The target is a cupin domain protein from Burkholderiales: MTPEYKIQFEQMEWVEVGDGMRFKRFQQDELQLRLVEWDKAMVHPNWCLKGHIGYMVEGEVEIDIAGKVFNYKKGDVFVLPDGEAHKHRPKVLTEKAQFFAVEKVS

The starting design is an 80-residue minibinder: NKRKKLTKKLRKVLYKLFKLLGKSEKTIEKAINKLVKEKDRNLFDDLLILVHKNKKIPKSVKRKVYKAVGEFLGYFGIYQ

Modelled complex:
């Protein structure tokens, strides 16, 4: 049982979700890797309770984290633990924003 | 109530999708209830991937599924 050591997102097709979001996903064991792209027109969602560690690939977003707003742009990393205390909500500031994220499956 | 509205919309869209895929009424009800009750993003992502890859599903149906799922997941904080 050999794990995948190299994941080529560019060989994957984007999966659309609603207006303004698309993703590519690879899951191995308890972790999943996502490449996510948002349009500026994306409807600002409710609070997310799922933890992520992510890297901004392109664009600029604000993330409201439990009432405090942080700005993230290309090269920045967001570190969001699971749970209500770290609930977060994004806002896309550029025409598009893209990030890579690692998260637990469950 | 927005929660009830989004849930009803999602159920209607998923029912039409699963009916198109030839699922029985009992299978459809069980699948929809599981998705709506558990709110497991991985199950939704699996569904979206299946819908995306199935060329027999009309684009208009795909678009409605994407929209309804996205709005539901976003409202319940499962989105991101």
């Amino acid at each position: 049982m050999t794990p995948e050591y190299k994941i080529q997102f560019e060989q994957m097709e984007w999966v659309e979700v609603g207006d303004g979001m698309r993703f590519k996903r690879f899951q191995q064991d308890e972790l999943q890797l996502r490449l996510v792209e948002w349009d500026k027109a994306m409807v600002h969602p409710n609070w997310c309770l799922k933890g992520h560690i992510g890297y901004m690939v392109e664009g600029e977003v604000e993330i409201d984290i439990a009432g405090k707003v942080f700005n993230y742009k290309k090269g920045d990393v967001f570190v969001l633990p699971d749970g209500e205390a770290h609930k977060h909500r994004p806002k896309v500031l550029t025409e598009k924003a893209q990030f890579f994220a690692v998260e637990k499956v469950s | 109530n927005k929660r009830k509205k989004l849930t009803k919309k999602l159920r209607k869209v998923l029912y039409k999708l699963f009916k198109l895929l030839g699922k029985s009424e009992k299978t459809i009800e069980k699948a929809i209830n599981k998705l709506v009750k558990e709110k497991d993003r991985n199950l939704f992502d699996d569904l979206l991937i299946l819908v995306h890859k199935n060329k027999k599903i009309p684009k208009s149906v795909k678009r409605k599924v994407y929209k309804a799922v996205g709005e539901f997941l976003g409202y319940f904080g499962i989105y991101q």

The target site combines a nonpolar patch (Val15, Val17, Met21, Phe23), two positive charges on strands (Arg25, Arg34), and a cluster around Trp38, His44, Cys48 and Pro90. The binder meets it with helices 3 and 4 and its C-terminal loop. All structures and binding outcomes here are computed, not measured. Mutations are always in the binder, and the partners they contact are in the target.

## Positions 46, 67, 75 and 80

Problem: What follows from Asp46 to Glu, Lys67 to Thr, Tyr75 to Gly and Gln80 to Asn? On the target, Asp46 pairs with Arg25, Lys67 grazes Asp19, Tyr75 contacts Asn46, and Gln80 rests against Cys48 and Pro90.

Solution: The set is predicted to be strongly deleterious. No reliable pose emerges; glycine may weaken helix 4, but no single mutation can be blamed.

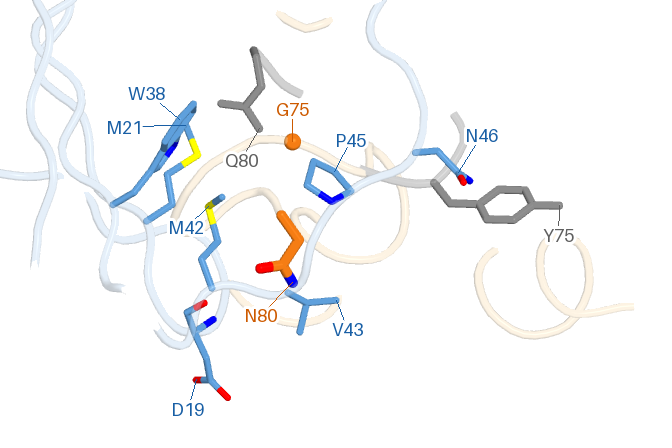
Gln80 to Asn and Tyr75 to Gly are overlaid on the earlier pose near target Trp38 and Asn46, with old side chains gray, new ones orange and target residues blue. Each close-up shows one of several predicted models, with close polar atoms joined by dashes; a bond that most other predictions lack is treated as absent in the text.

## Position 48

Problem: Leu48 in helix 3 lies against target Val17. How does Leu48 to Tyr fare?

Solution: It underperforms in silico. The binder cannot be placed confidently, perhaps because the ring is too bulky here.

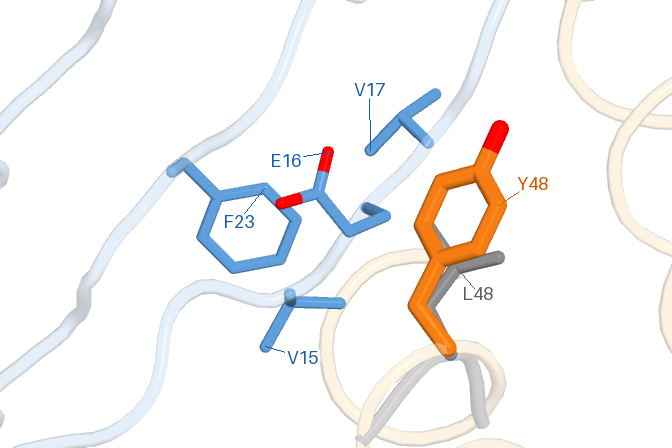
Leu48 to Tyr appears beside target Val17 and Phe23.

## Positions 41, 45, 77 and 80

Problem: What about Arg41 to Ile, Asp45 to Pro, Gly77 to Ile and Gln80 to His? Arg41 and Asp45 form salt bridges with target Glu103 and Arg25 respectively, while Gly77 grazes Cys48 and Gln80 packs against it.

Solution: This mutant underperforms badly in silico, leaving the pose uncertain. Proline could disrupt helix 3, though its effect is not isolated.

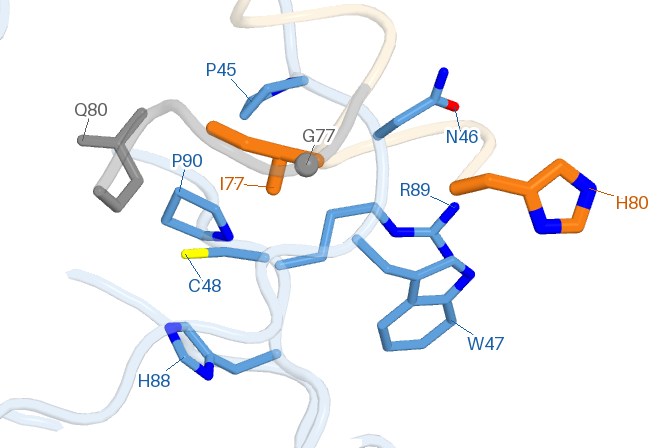
Gln80 to His and Gly77 to Ile are overlaid on the earlier pose near target Cys48 and Pro90.

## Position 45

Problem: Asp45 touches target Phe23 and pairs with Arg25. What does one more methylene, Asp45 to Glu, do?

Solution: It is predicted to be strongly beneficial and gives the new running best. Glutamate keeps both contacts and adds a salt bridge to target Arg34, so its reach probably helps in this setting.

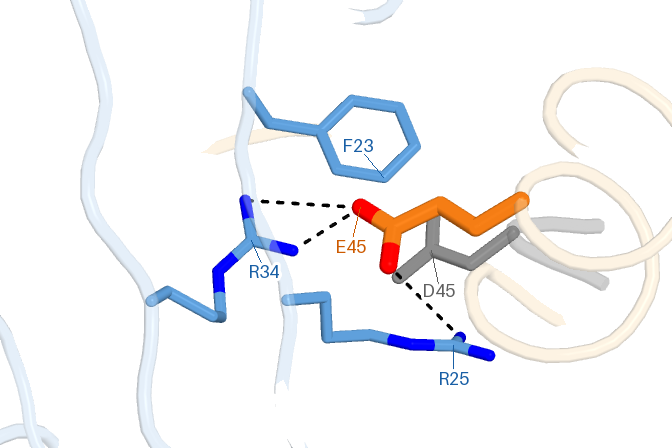
Asp45 to Glu is shown with target Phe23, Arg25 and Arg34.

## Position 41

Problem: Arg41 pairs with target Glu103 but lies against the like-charged Arg34. What comes of Arg41 to Leu?

Solution: The prediction is strongly deleterious. Leucine still touches Arg34, but losing the salt bridge apparently outweighs any relief from repulsion here.

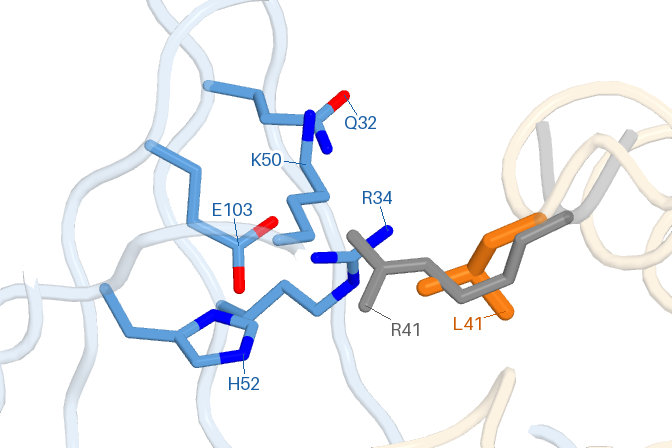
Arg41 to Leu appears near target Arg34 and Glu103.

## Position 76

Problem: Phe76 in helix 4 only brushes target Trp47. Does Phe76 to Asp matter?

Solution: The mutant underperforms in silico. Aspartate finds no lasting partner, the pose shifts, and binder Ile49 leaves target Phe23. The ring may help position the helix.

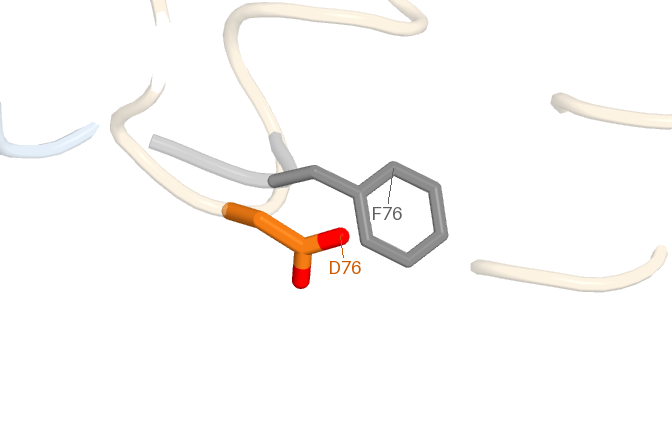
Phe76 to Asp is shown with no target residue close enough to draw.

## Position 66

Problem: Tyr66 in helix 4 rests on target Glu16. What happens with Tyr66 to Val?

Solution: It outperforms the running best in silico and is carried forward. Valine touches the same residue, so the contacts leave the gain unexplained.

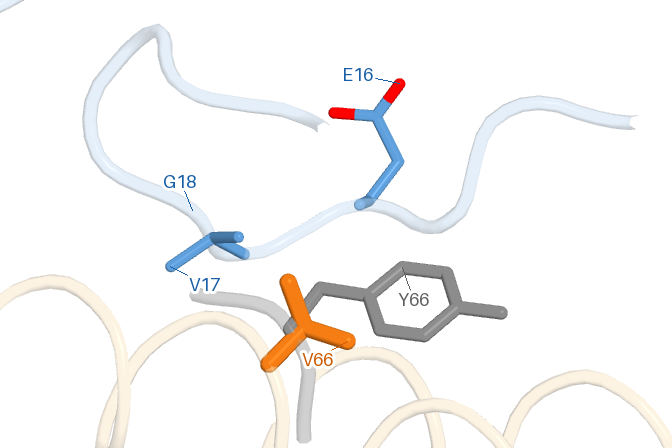
Tyr66 to Val faces target Glu16, Val17 and Gly18.

## Positions 45, 48, 71 and 80

Problem: How do Glu45 to Gln, Leu48 to Thr, Glu71 to Met and Gln80 to Thr combine? Glu45 bridges target Arg25 and Arg34, Leu48 covers Val17 and Phe23, Glu71 sits near Asp19, and Gln80's backbone hydrogen-bonds to target His52.

Solution: Together they are predicted to be highly deleterious. Thr80 gains packing, but Gln45 forms no salt bridges and Thr48 misses Phe23, losses that plausibly dominate.

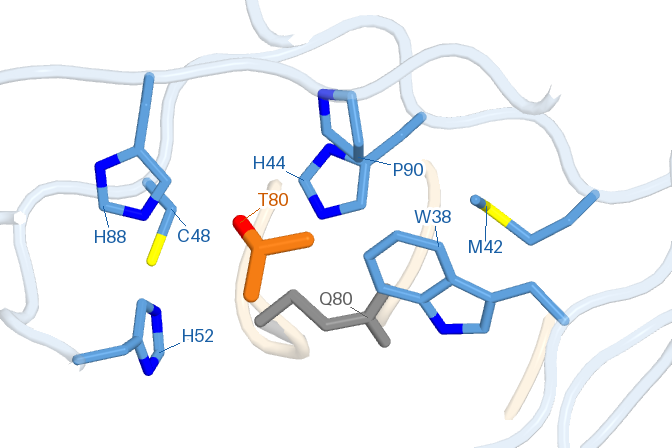
Gln80 to Thr sits among target Trp38, His44, Cys48 and Pro90.

## Position 47

Problem: Leu47 has no consistent target contact. What should we expect from Leu47 to Ala?

Solution: Alanine underperforms in silico. It has no partner either, suggesting that leucine supports the binder's own fold.

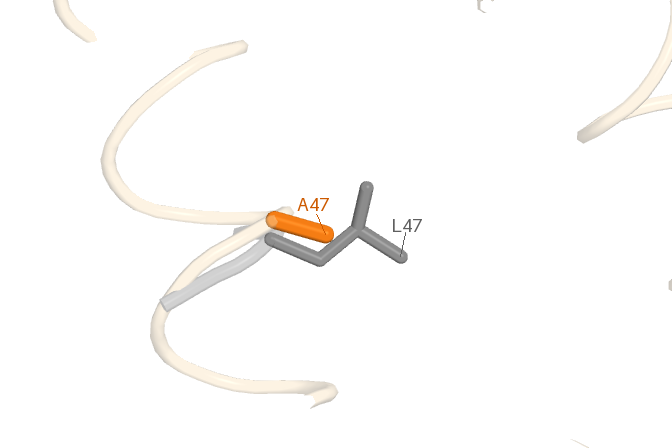
Leu47 to Ala appears with no target residue nearby.

## Positions 41, 45, 49 and 71

Problem: What results from Arg41 to Gln, Glu45 to Asp, Ile49 to Thr and Glu71 to Gln? Arg41 pairs with target Glu103 and Glu45 with both arginines, while Ile49 covers Val15 and Phe23 and Glu71 neighbors Asp19.

Solution: The combination falls far below the running best in silico. Gln41 hydrogen-bonds to Glu103, Asp45 bridges only Arg25, and Thr49 scarcely reaches the nonpolar patch. Any of these could contribute.

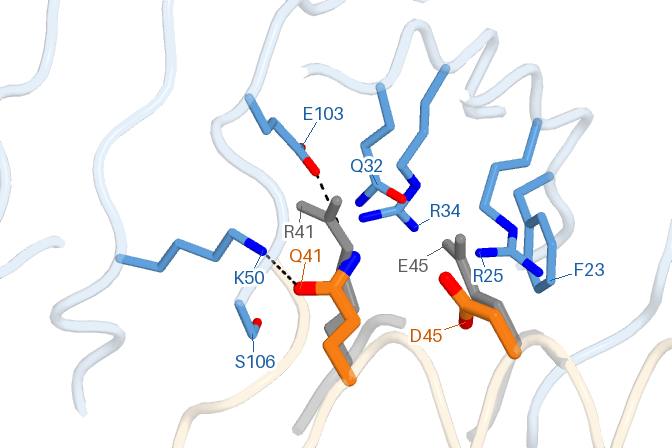
Glu45 to Asp and Arg41 to Gln appear with target Arg25, Arg34 and Glu103.

## Position 48 again

Problem: Leu48 contacts target Val17 and Phe23. How is Leu48 to Glu received?

Solution: It is predicted to be severely deleterious. Glutamate retains only Val17, and a carboxylate is probably costly to bury against nonpolar side chains.

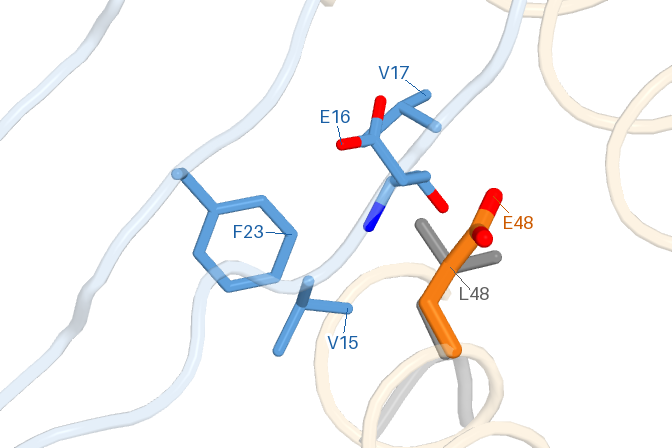
Leu48 to Glu is drawn beside target Val17 and Phe23.

## Positions 29, 45, 63 and 79

Problem: What do Glu29 to Gln, Glu45 to Asp, Arg63 to Lys and Tyr79 to Leu yield? Glu29 and Arg63 lack steady partners, and Glu45 bridges both target arginines. Tyr79 touches target Val17, Met21 and Phe23 and hydrogen-bonds to Arg34.

Solution: The mutant outperforms in silico, and all four mutations enter the running best. Leu79 fits against target Val17, Met21 and His44, while Val66 gains a backbone hydrogen bond with Gly18. This fit may offset the salt bridges lost at binder positions 41 and 45.

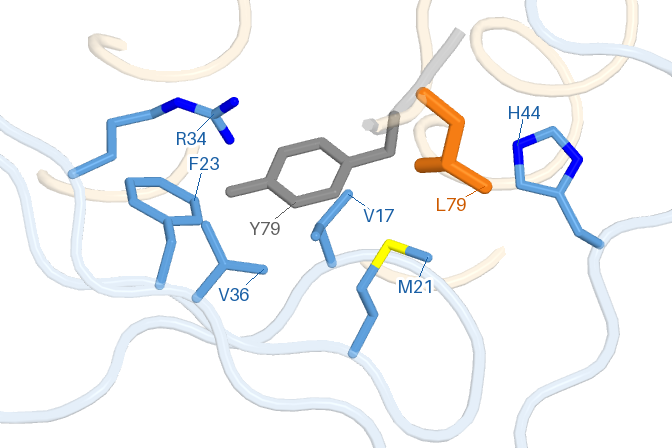
Tyr79 to Leu lies among target Val17, Met21 and His44.

## Positions 46, 66, 79 and 80

Problem: What about Asp46 to Arg, Val66 to Ile, Leu79 to Glu and Gln80 to His? Asp46 pairs with target Arg25, Val66 lines Glu16 through Gly18, Leu79 covers Val17 and Met21, and Gln80 nestles in the Trp38 cluster.

Solution: A strongly deleterious effect is predicted. Arg46 loses the salt bridge, Ile66 loses Gly18, Glu79 touches only Cys48, and His80 merely grazes Arg34. The damage is probably shared.

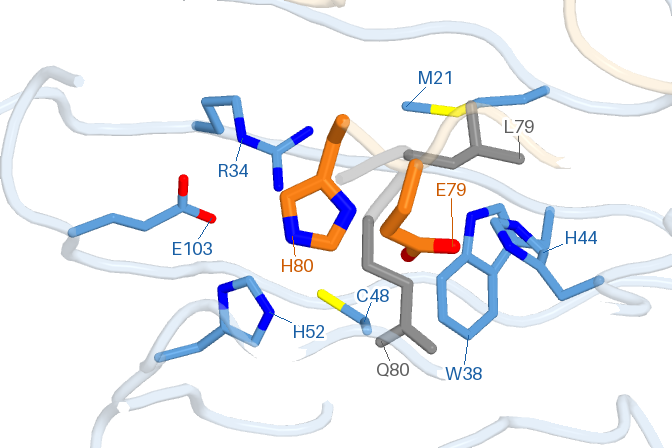
Gln80 to His and Leu79 to Glu appear near target Met21, Arg34 and Cys48.

## Position 60

Problem: Ser60 in helix 4 has no regular target partner. What does Ser60 to Lys change?

Solution: It is predicted to be neutral and is not kept. Lysine also finds no partner, which likely explains the indifference.

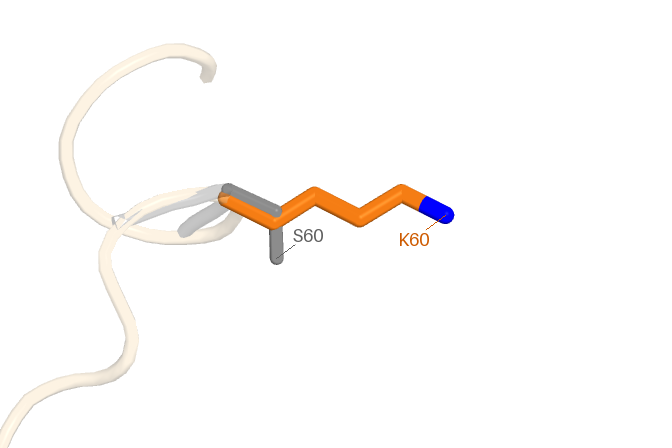
Ser60 to Lys is drawn without nearby target residues.

## Position 46

Problem: Asp46 forms a salt bridge with target Arg25. How does Asp46 to Ile compare?

Solution: It greatly underperforms in silico. Isoleucine makes no lasting contact, and binder Asn42 trades its hydrogen bonds to target Gln32 and Val105 for one to Arg25. The charge pair probably anchors helix 3.

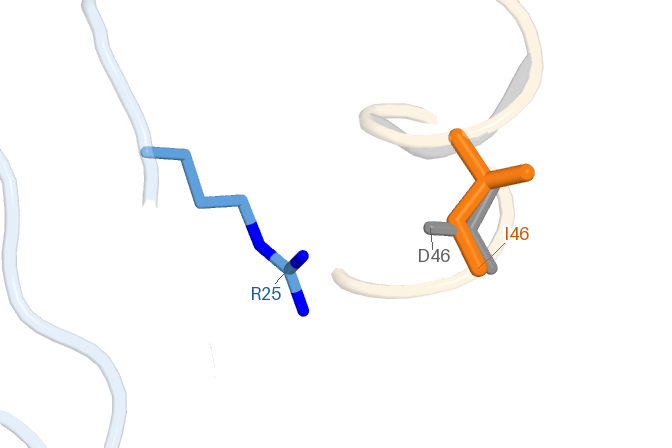
Asp46 to Ile is shown beside target Arg25.

## Positions 70, 75, 78 and 80

Problem: What follows from Gly70 to Arg, Tyr75 to Phe, Ile78 to Leu and Gln80 to Val? The first three only skim the target, whereas Gln80 packs into its Trp38 cluster.

Solution: The set is predicted to be deleterious. Arg70 gains a salt bridge to target Asp19 and Val80 keeps most of the packing, but Leu48 leaves Val17 and Asn42 loses its bonds to Gln32 and Val105. The new contacts may come at helix 3's expense.

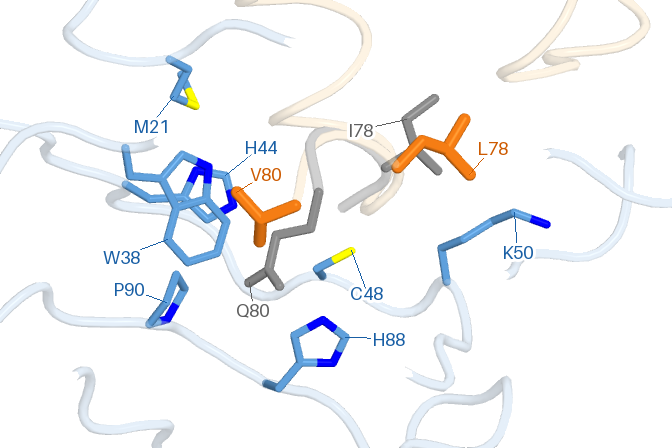
Gln80 to Val and Ile78 to Leu appear with target Trp38, Cys48 and Lys50.

## Position 79

Problem: Leu79 touches target Val17, Met21 and His44. What does the reversal, Leu79 to Tyr, do alone?

Solution: Tyrosine underperforms in silico. It retains only Met21, and Gln80 loses target Trp38, although Arg41 regains Glu103. Leucine thus seems to seat the terminal loop better, and probably contributes to the earlier four-mutation gain.

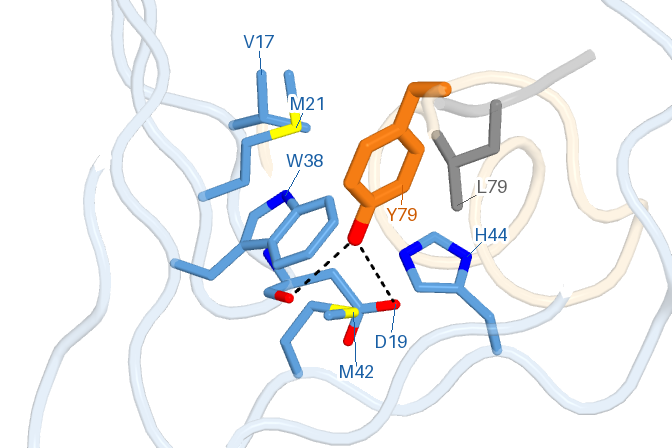
Leu79 to Tyr is shown near target Met21, Trp38 and His44.

## What the predictions favor

The overall best design is: NKRKKLTKKLRKVLYKLFKLLGKSEKTIQKAINKLVKEKDRNLFDDLLILVHKNKKIPKSVKKKVVKAVGEFLGYFGILQ

It far outperforms the start in silico, with a confidently modelled interface. It carries Glu29 to Gln, Arg63 to Lys, Tyr66 to Val and Tyr79 to Leu, with position 45 back at Asp.

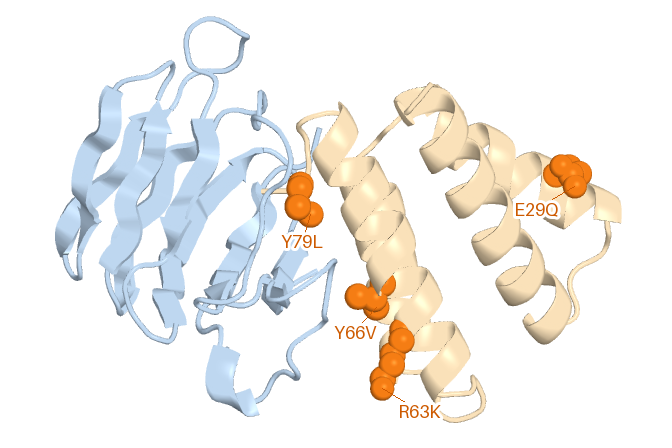
The final complex shows the target in pale blue and the binder in pale orange, with side chains that differ from the start as orange spheres.

On helix 3, the predictions favor Asp46 facing target Arg25, and aliphatic Leu48 and Ile49 over the nonpolar patch. Position 45 suits an acid: Glu wins the only isolated comparison, although the best design has Asp. Arg is preferred to Leu at 41. Further along, the favored arrangement has Val66 beside target Glu16 through Gly18, Leu79 against Val17, Met21 and His44, and Gln80 in the Trp38 cluster, though Gln80 is never changed alone.

The predictions argue against charge or an aromatic ring at binder position 48, and against removing the acid at 46. They also favor keeping Leu47 and Phe76, which hardly meet the target but may hold the binder in shape.